The target is an antibiotic biosynthesis monooxygenase from Solibacillus, and the binder is a nanobody; residues are numbered sequentially along each chain shown.

Target sequence: MFTVTNRICVKKGFGHKMAPAFIASKSLLNWDGFNKVEVNVCTQPEDHDEMNIMSYWDTLEQFESWRISDDFKAIHSRQASGSGESPVISNRVVISEIAGVLAK

Starting binder sequence: QVQLVESGGGLVQAGGSLRLSCAASGRSISNYIMGWFRQAPGKERDIVAAISTSGGSTYYADSVKGRFTISRDNAKNTVYLQMNSLKPEDTAVYYCNADPRYGPYYREPQSWGQGTQVTVSS

Predicted starting complex, target first:
């Protein structure tokens, strides 16, 4: 199982405001191998907010199938056209394999 | 960085076929999502097709579905675009693209070829 995390720096005060947009699309629920997406917000820095959009996938192939799909492009296009000036400062994508889980 | 060189473009009559090749060097393409884009005169560069790292998943723009086929040969470090039933509207410069899909810890930007011209005459 893999996580794909988009680590996003946004303008101060926008972390919690933007979080609902990252779980608004229901199309992800229909993709084989998709498990969940979590949106984490860190407000500790004084001059920005940090967001981690962490998705959980059975395999990287299933993630890549979505990543190259029209569903992905539609989400990206909607975000680009919805803001004349985006509150996003920067982002980077990290792909990790889950090496262990301790859960209750 | 991966370097990309396209070949196989040219002039072809409508209804004809061409096969584009994209030879990669410097790095193996096995960890890259590969794609073909095209840019017609006066238009923006648009995605044509994409293929997952293993080749197990593909994407096609609606305008080329059923006519174009993307494939990859990771052992030869090469990506192909088979173009059948060509139309004058397919006239464009075609670019090969390598997307590292990795996060920016060891940041590598997307890589592009120089392009190959495809001209479809009526």
């Amino acid at each position: 199982m893999f996580t794909v995390t988009n680590r996003i720096c946004v303008k101060k005060g926008f972390g919690h405001k933007m979080a609902p947009a990252f779980i608004a699309s229901k199309s992800l629920l229909n993709w084989d191998g998709f498990n969940k997406v979590e949106v984490n917000v860190c407000t500790q820095p004084e001059d920005h907010d940090e967001m981690n959009i962490m998705s959980y996938w059975d395999t990287l192939e299933q993630f890549e199938s979505w990543r190259i799909s029209d569903d992905f492009k539609a989400i990206h296009s909607r975000q680009a056209s919805g803001s004349g000036e985006s509150p996003v400062i920067s982002n980077r994508v990290v792909i990790s394999e889950i090496a262990g889980v301790l859960a209750k | 960085q991966v370097q990309l060189v396209e070949s196989g473009g040219g002039l072809v009559q409508a209804g004809g076929s061409l096969r584009l090749s994209c030879a990669a060097s410097g790095r193996s393409i096995s960890n890259y999502i590969m794609g073909w884009f095209r840019q017609a005169p006066g238009k923006e560069r648009d995605i044509v097709a994409a293929i997952s790292t293993s080749g197990g998943s593909t994407y096609y723009a609606d305008s080329v579905k059923g006519r174009f086929t993307i494939s990859r040969d990771n052992a030869k470090n090469t990506v192909y675009l088979q173009m059948n039933s060509l139309k004058p509207e397919d006239t464009a410069v075609y670019y090969c693209n390598a997307d590292p899909r990795y996060g920016p810890y060891y940041r590598e930007p997307q890589s592009w070829g120089q392009g190959t011209q495809v001209t479809v005459s009526s």

Everything reported here, structures and outcomes alike, was computed by a prediction model and not measured in a laboratory. Each variant was compared with the parent, meaning the best design so far.

The first variant carried the edits S54N and S57F in CDR2 and R101F in CDR3. It ranked far lower than the parent, which was kept. In the parent, the binder's Ser54 and Ser57 both hydrogen-bonded to the target's Glu61, Ser57 also packed against Ser65, and Arg101 formed a salt bridge with Glu64. The variant's own placement was too uncertain to read. A likely factor is that phenylalanine at 101 had no charge with which to answer Glu64.

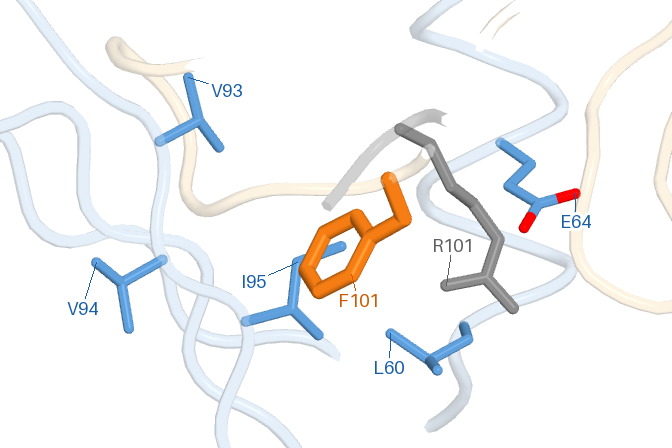
R101F, with the old side chain in gray, the new one in orange and target residues including Leu60, Glu64 and Ile95 in blue, the variant being laid onto the earlier design's pose. Dashes in these pictures mark polar contacts in a single prediction; only those that persist from model to model count as bonds in the text.

The next variant combined T53Y, G56K and Y59H, all in CDR2. It was predicted to diminish binding, so the parent stayed. Thr53 had bonded to Glu64 through both backbone and side chain, Gly56 had only grazed Glu61, and Tyr59 had lain against Ile68, Asp70 and Lys73 with a hydrogen bond to Asp70. No reliable new contacts could be read. Histidine's smaller ring may have covered less of the surface that Tyr59 had filled.

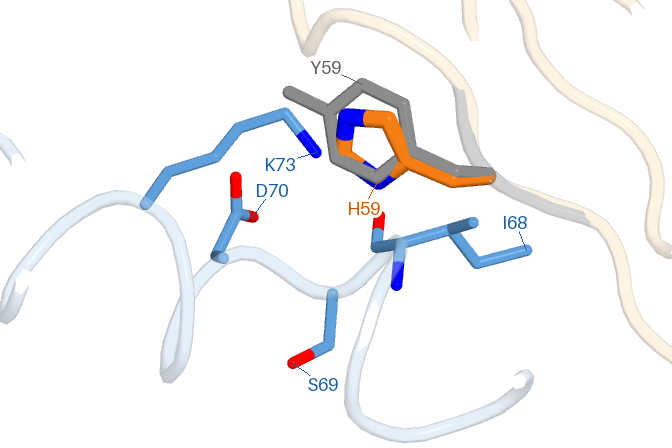
Y59H beside the target's Ile68, Ser69, Asp70 and Lys73, with the variant laid onto the earlier design's pose.

Y59E in CDR2 came next, together with R101K and P104E in CDR3. This variant underperformed the parent in silico and was dropped. Tyr59 and Arg101 held the contacts already described, while Pro104 packed on Val93, in a strand of the target. The model gave no dependable pose for the replacements. Glutamate at 59 would probably have been repelled by Asp70, since both are negatively charged; lysine at 101 at least preserved the positive charge.

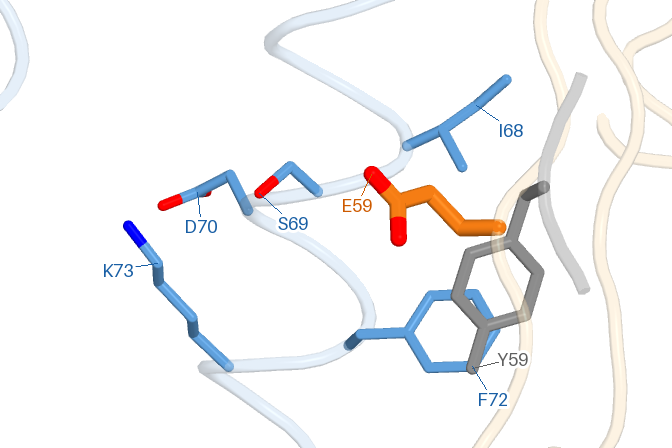
Y59E in the neighborhood of the target's Ile68, Asp70, Phe72 and Lys73.

The following variant brought together S52R, S54N and Y59I in CDR2 and Y102F in CDR3. Its predicted affinity fell far below the parent's, and none of the edits was kept. Ser52 had hydrogen-bonded to Glu61 and packed on Glu64, whereas Tyr102 had scarcely met Val93. The new arrangement could not be trusted in detail. Isoleucine at 59 cannot make the side-chain hydrogen bond that tyrosine made to Asp70, which may have contributed.

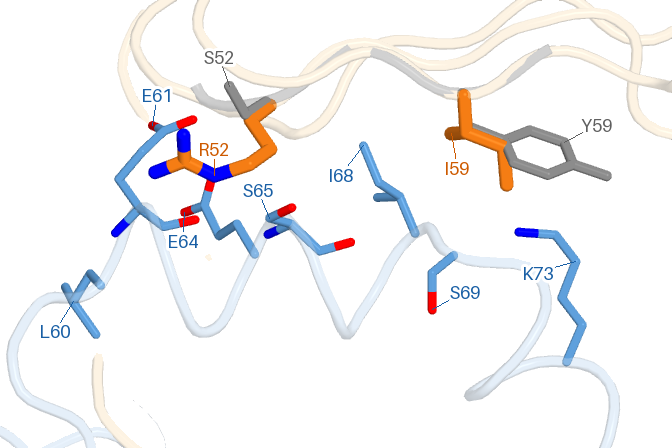
S52R and Y59I near the target's Glu61, Glu64, Ile68 and Lys73, with the variant laid onto the earlier design's pose.

Another variant joined G56R in CDR2 with Y106N and R107Q in CDR3. It was computed to be favorable and became the new parent, carrying all three edits. Arg56 now packed on Glu61, and the side chain of Asn106 hydrogen-bonded to the backbone of Val93, where Tyr106 had made no steady contact. Gln107 lay loosely near Arg92. The pose also shifted: Arg101 gave up its salt bridge with Glu64 and ended up near the like-charged Arg67, while Tyr102 gained packing on Phe63 and a hydrogen bond to Arg67. Opposite charges at Arg56 and Glu61 plausibly helped, but the edits were not separated.

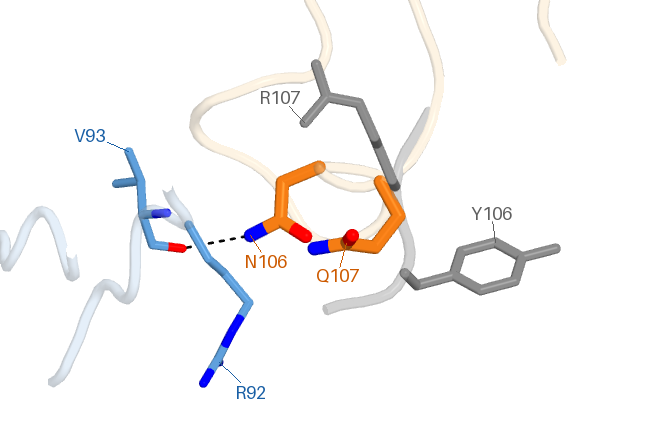
Y106N and R107Q beside the target's Arg92 and Val93, with the old binder laid onto the new pose.

Next, I33V in CDR1 was tested with I51V and S52E in CDR2. The variant was computed to be strongly unfavorable, and the parent remained. Ile33 had packed on Glu64 and Ile68, and Ser52 had bonded to Glu61; Ile51 had no steady contact with the target. The variant's pose was not clear enough to interpret. The most evident problem is glutamate at 52, a negative charge placed where Glu61 and Glu64 already supply two.

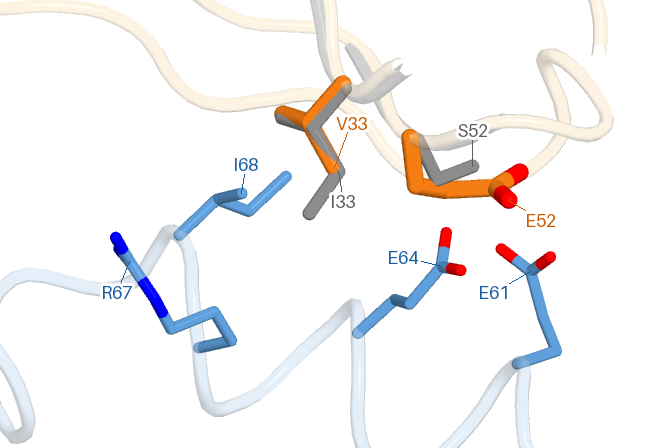
S52E and I33V near the target's Glu61, Glu64, Arg67 and Ile68, with the variant laid onto the earlier design's pose.

The variant after that held S28T in CDR1, S54K and S57Y in CDR2, and R101I in CDR3. It ranked higher than the parent and replaced it, with all four edits carried forward. Lys54 packed on Glu61 and bonded to it through its backbone. Tyr57 lost the hydrogen bonds of Ser57 but spread over Glu61, Gln62 and Ser65. Gly55 and Arg56 gained backbone hydrogen bonds to Glu61, while Tyr102 left Arg67. Residue 28 touched nothing steadily before or after. Replacing Arg101 with neutral isoleucine probably relieved the repulsion from Arg67, though the group's gain cannot be assigned to one edit.

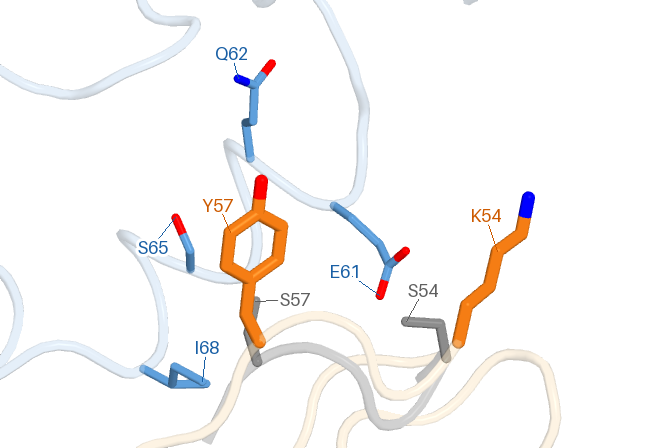
S57Y and S54K alongside the target's Glu61, Gln62, Ser65 and Ile68.

I33L in CDR1, Y57E and Y59I in CDR2, and D99A in CDR3 made up the following variant. Predicted affinity fell steeply, and the parent was retained. Among the contacts at stake was the salt bridge between the binder's Asp99 and the target's Arg67, along with the packing of Ile33, Tyr57 and Tyr59. The replacements had no well-defined placement. Alanine carries no charge, so it could not have kept that salt bridge, a probable part of the loss.

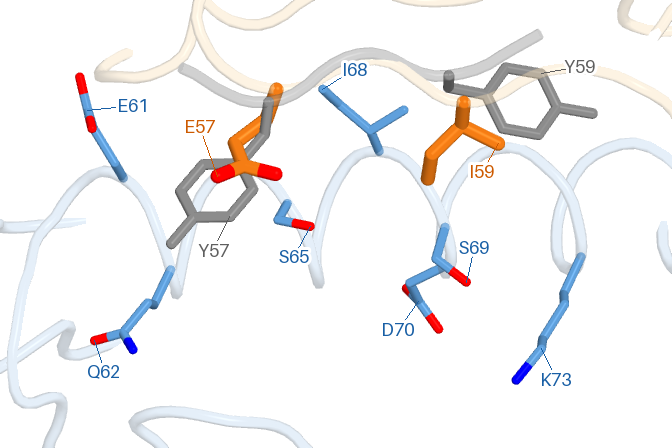
Y57E and Y59I near the target's Glu61, Gln62, Ile68, Asp70 and Lys73.

A further variant paired T53S and Y57V in CDR2 with Q107E in CDR3. It underperformed the parent in silico by a wide margin and was set aside. Thr53 had bonded to Glu64, Tyr57 had covered Glu61, Gln62 and Ser65, and Gln107 had packed on Arg92. The prediction left the new contacts unresolved. Valine is much smaller than tyrosine and has no ring, so it probably covered less of that helical surface.

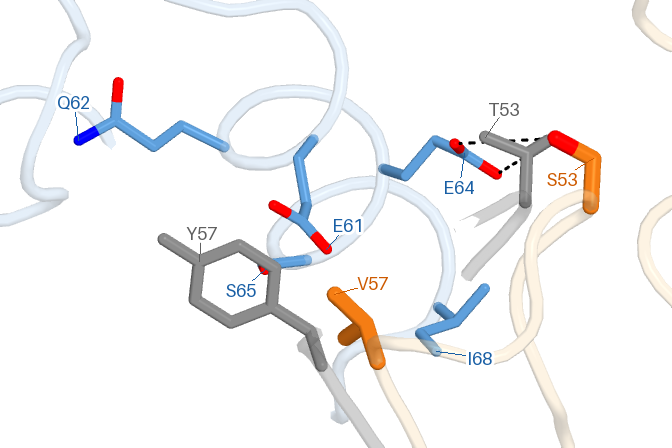
Y57V and T53S beside the target's Glu61, Gln62, Glu64 and Ser65.

R56V, T58A and Y59D, all in CDR2, were then combined. The variant ranked lower than the parent, which stayed in place. This time the contacts could be read. Val56 still packed on Glu61 but lost the backbone hydrogen bond, and Ala58 lost a faint touch on Ile68. Asp59 moved to Phe72, giving up Ile68, Asp70 and Lys73. Elsewhere, Ile47 lost its packing on Lys73 and Gly55 its bond to Glu61. Repulsion between Asp59 and the target's Asp70 may explain part of this.

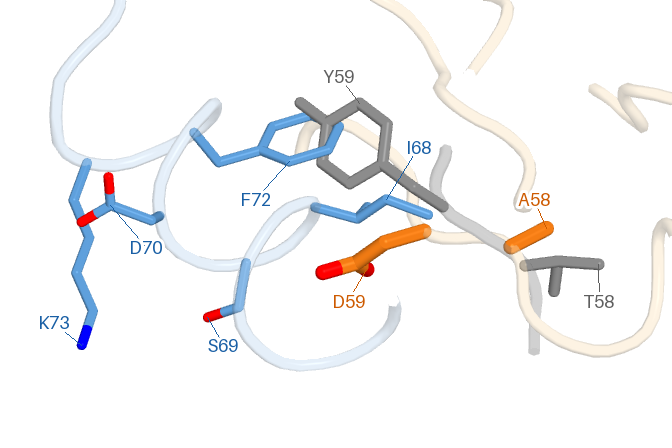
Y59D and T58A near the target's Ile68, Asp70, Phe72 and Lys73.

N31R and Y32K in CDR1 were tried alongside S52T in CDR2. The variant was predicted to neither boost nor diminish binding appreciably, and the parent was kept. Residues 31 and 32 had no steady target contact before or after. Thr52 preserved the hydrogen bond to Glu61 and the packing on Glu61 and Glu64, as might be expected when one small hydroxyl side chain replaces another. Pro104 gained a backbone hydrogen bond to Asn91, and Tyr105 gained packing on Val93, but Ile47 lost Lys73.

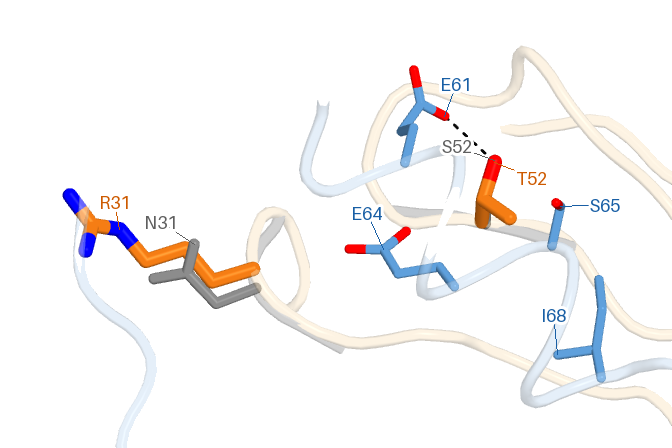
S52T and N31R with the target's Glu61, Glu64, Ser65 and Ile68.

A50I and Y57R in CDR2 were then joined by Y102H in CDR3. This variant was predicted to diminish binding greatly, and the parent held. Ala50 had packed on Ile68, and Tyr102 had packed on Leu60, Glu64 and Ile95 while hydrogen-bonding to Glu64. The altered interface could not be modeled with confidence. Isoleucine is bulkier than alanine and may have crowded the contact with Ile68. Arginine at 57, though opposite in charge to nearby Glu61, did not rescue the combination.

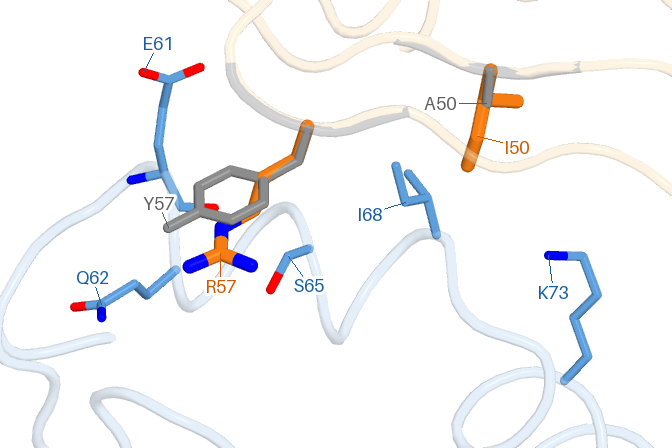
Y57R and A50I near the target's Glu61, Gln62, Ser65 and Ile68, with the variant laid onto the earlier design's pose.

Y32K in CDR1 and S52T in CDR2 returned, now with E108A in CDR3. The variant outperformed the parent in silico and became the new parent with all three edits. Thr52 again kept the contacts of Ser52, and neither residue 32 nor residue 108 met the target steadily in either design. The contacts therefore do not explain the gain. Compared with the earlier variant that shared two of these edits, this one lacked N31R and added E108A, so the difference cannot be pinned on either change.

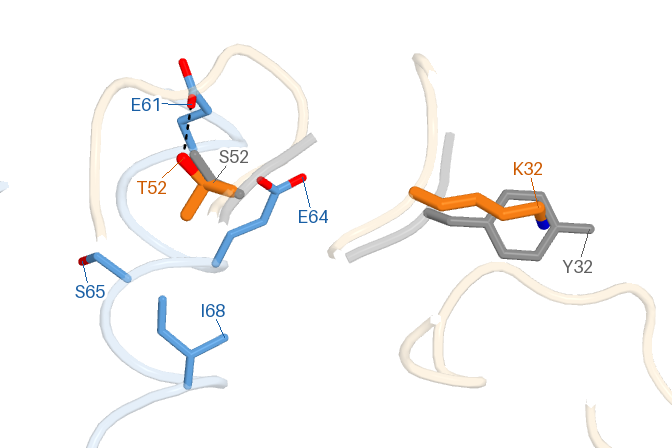
S52T and Y32K with the target's Glu61, Glu64, Ser65 and Ile68.

The next combination was I33Y in CDR1, K54R and Y57I in CDR2, and Y102F in CDR3. It ranked far below the parent and was not adopted. Ile33 had packed on Glu64 and Ile68, Lys54 and Tyr57 had engaged Glu61, and Tyr102 had bonded to Glu64. No firm replacement contacts emerged. Phenylalanine lacks tyrosine's hydroxyl, so it could not have maintained the bond from position 102, a possible contributor.

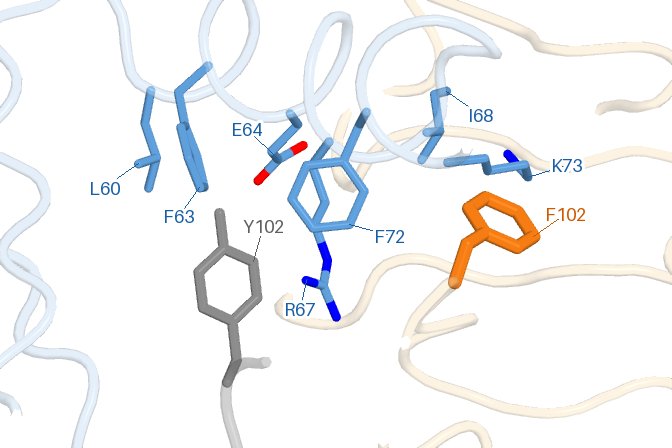
Y102F near the target's Leu60, Phe63, Glu64 and Arg67, with the variant laid onto the earlier design's pose.

Y59I in CDR2 was next grouped with P100T and Y105F in CDR3. The result was computed to be highly unfavorable, leaving the parent unchanged. Ile59 kept only its packing on Ile68, losing Asp70 and Lys73, and Ala50 also lost Ile68. Phe105 exchanged Arg92 for Arg67, Phe72 and Val93, while residue 100 stayed without steady contact. The missing hydroxyl at 59 probably mattered, and the new packing at 105 did not make up the deficit.

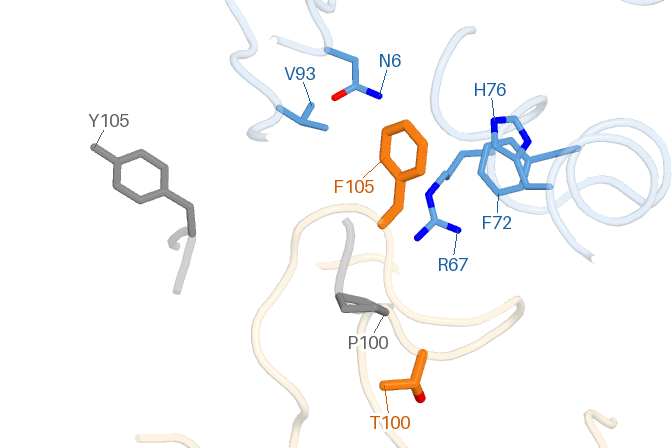
Y105F and P100T near the target's Arg67, Phe72 and Val93, with the old binder laid onto the new pose.

Y105D, in CDR3, was made alone. It was predicted to boost binding and was carried forward. Tyr105 had packed on Arg92; Asp105 made no steady contact, while neighboring Gln107 gained packing on Asn91. The benefit belongs to this edit, but the contacts explain it only weakly. A negative charge in the vicinity of positively charged Arg92 may be favorable even without a direct contact.

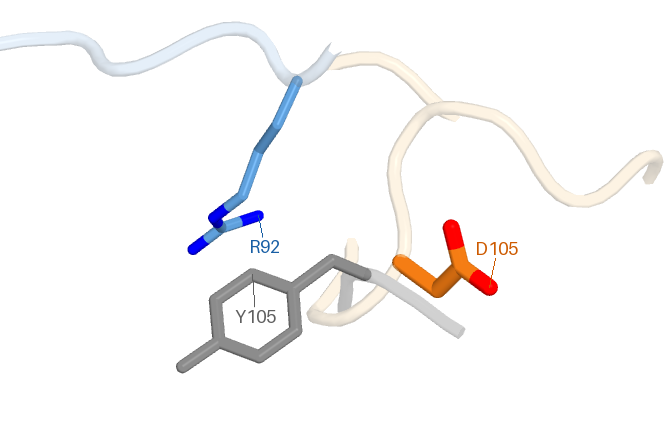
Y105D beside the target's Arg92.

That variant was the best of the series, and it ranked far higher than the starting design. It combined S28T, Y32K, S52T, S54K, G56R, S57Y, R101I, Y105D, Y106N, R107Q and E108A.

Best binder sequence: QVQLVESGGGLVQAGGSLRLSCAASGRTISNKIMGWFRQAPGKERDIVAAITTKGRYTYYADSVKGRFTISRDNAKNTVYLQMNSLKPEDTAVYYCNADPIYGPDNQAPQSWGQGTQVTVSS

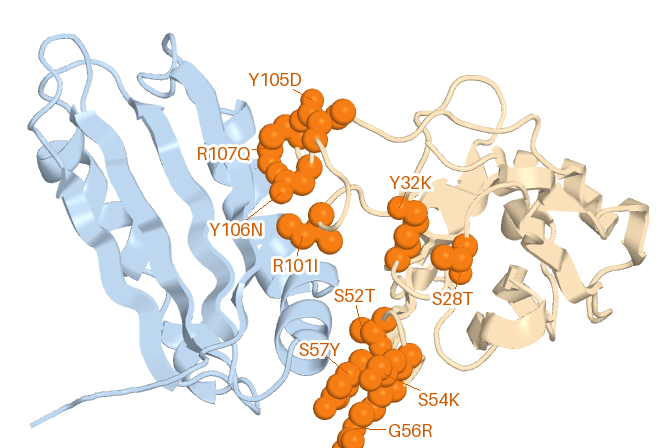
The whole complex, with the target in pale blue, the binder in pale orange and the side chains that differ from the start shown as orange spheres.

The predictions favor a binder whose CDR2 answers the acidic helix bearing Glu61 and Glu64. Position 52 suits a small hydroxyl side chain, serine or threonine, while arginine and glutamate appeared only in losing groups. Thr53 is best left alone. Lysine at 54 and arginine at 56 came in with favored groups and place positive charge near Glu61, although lysine at 56 and arginine at 54 belonged to groups that lost. At 57, tyrosine offers broad packing; phenylalanine, glutamate, valine, arginine and isoleucine all arrived in losing combinations.

Tyr59 looks like an anchor, with its ring against Ile68 and Lys73 and a hydrogen bond to Asp70. Every group that replaced it lost, whether with histidine, isoleucine or an acid, though it was never tested alone. Ile33 and Ala50 also seem worth keeping as compact, nonpolar contacts.

In CDR3, the predictions favor Asp99 for its salt bridge with Arg67, a neutral isoleucine at 101 in the shifted pose, and Tyr102 for packing plus a hydrogen bond to Glu64. Asparagine at 106 reaches the backbone of Val93, and glutamine at 107 meets Asn91. Aspartate at 105 has the clearest support, having been tested by itself. The roles of residues 28, 32 and 108 remain unresolved. Above all, the predictions advise against adding negative charge beside Glu61, Glu64 or Asp70, and against trading the tyrosines at 57, 59 and 102 for side chains that lose their ring or hydroxyl.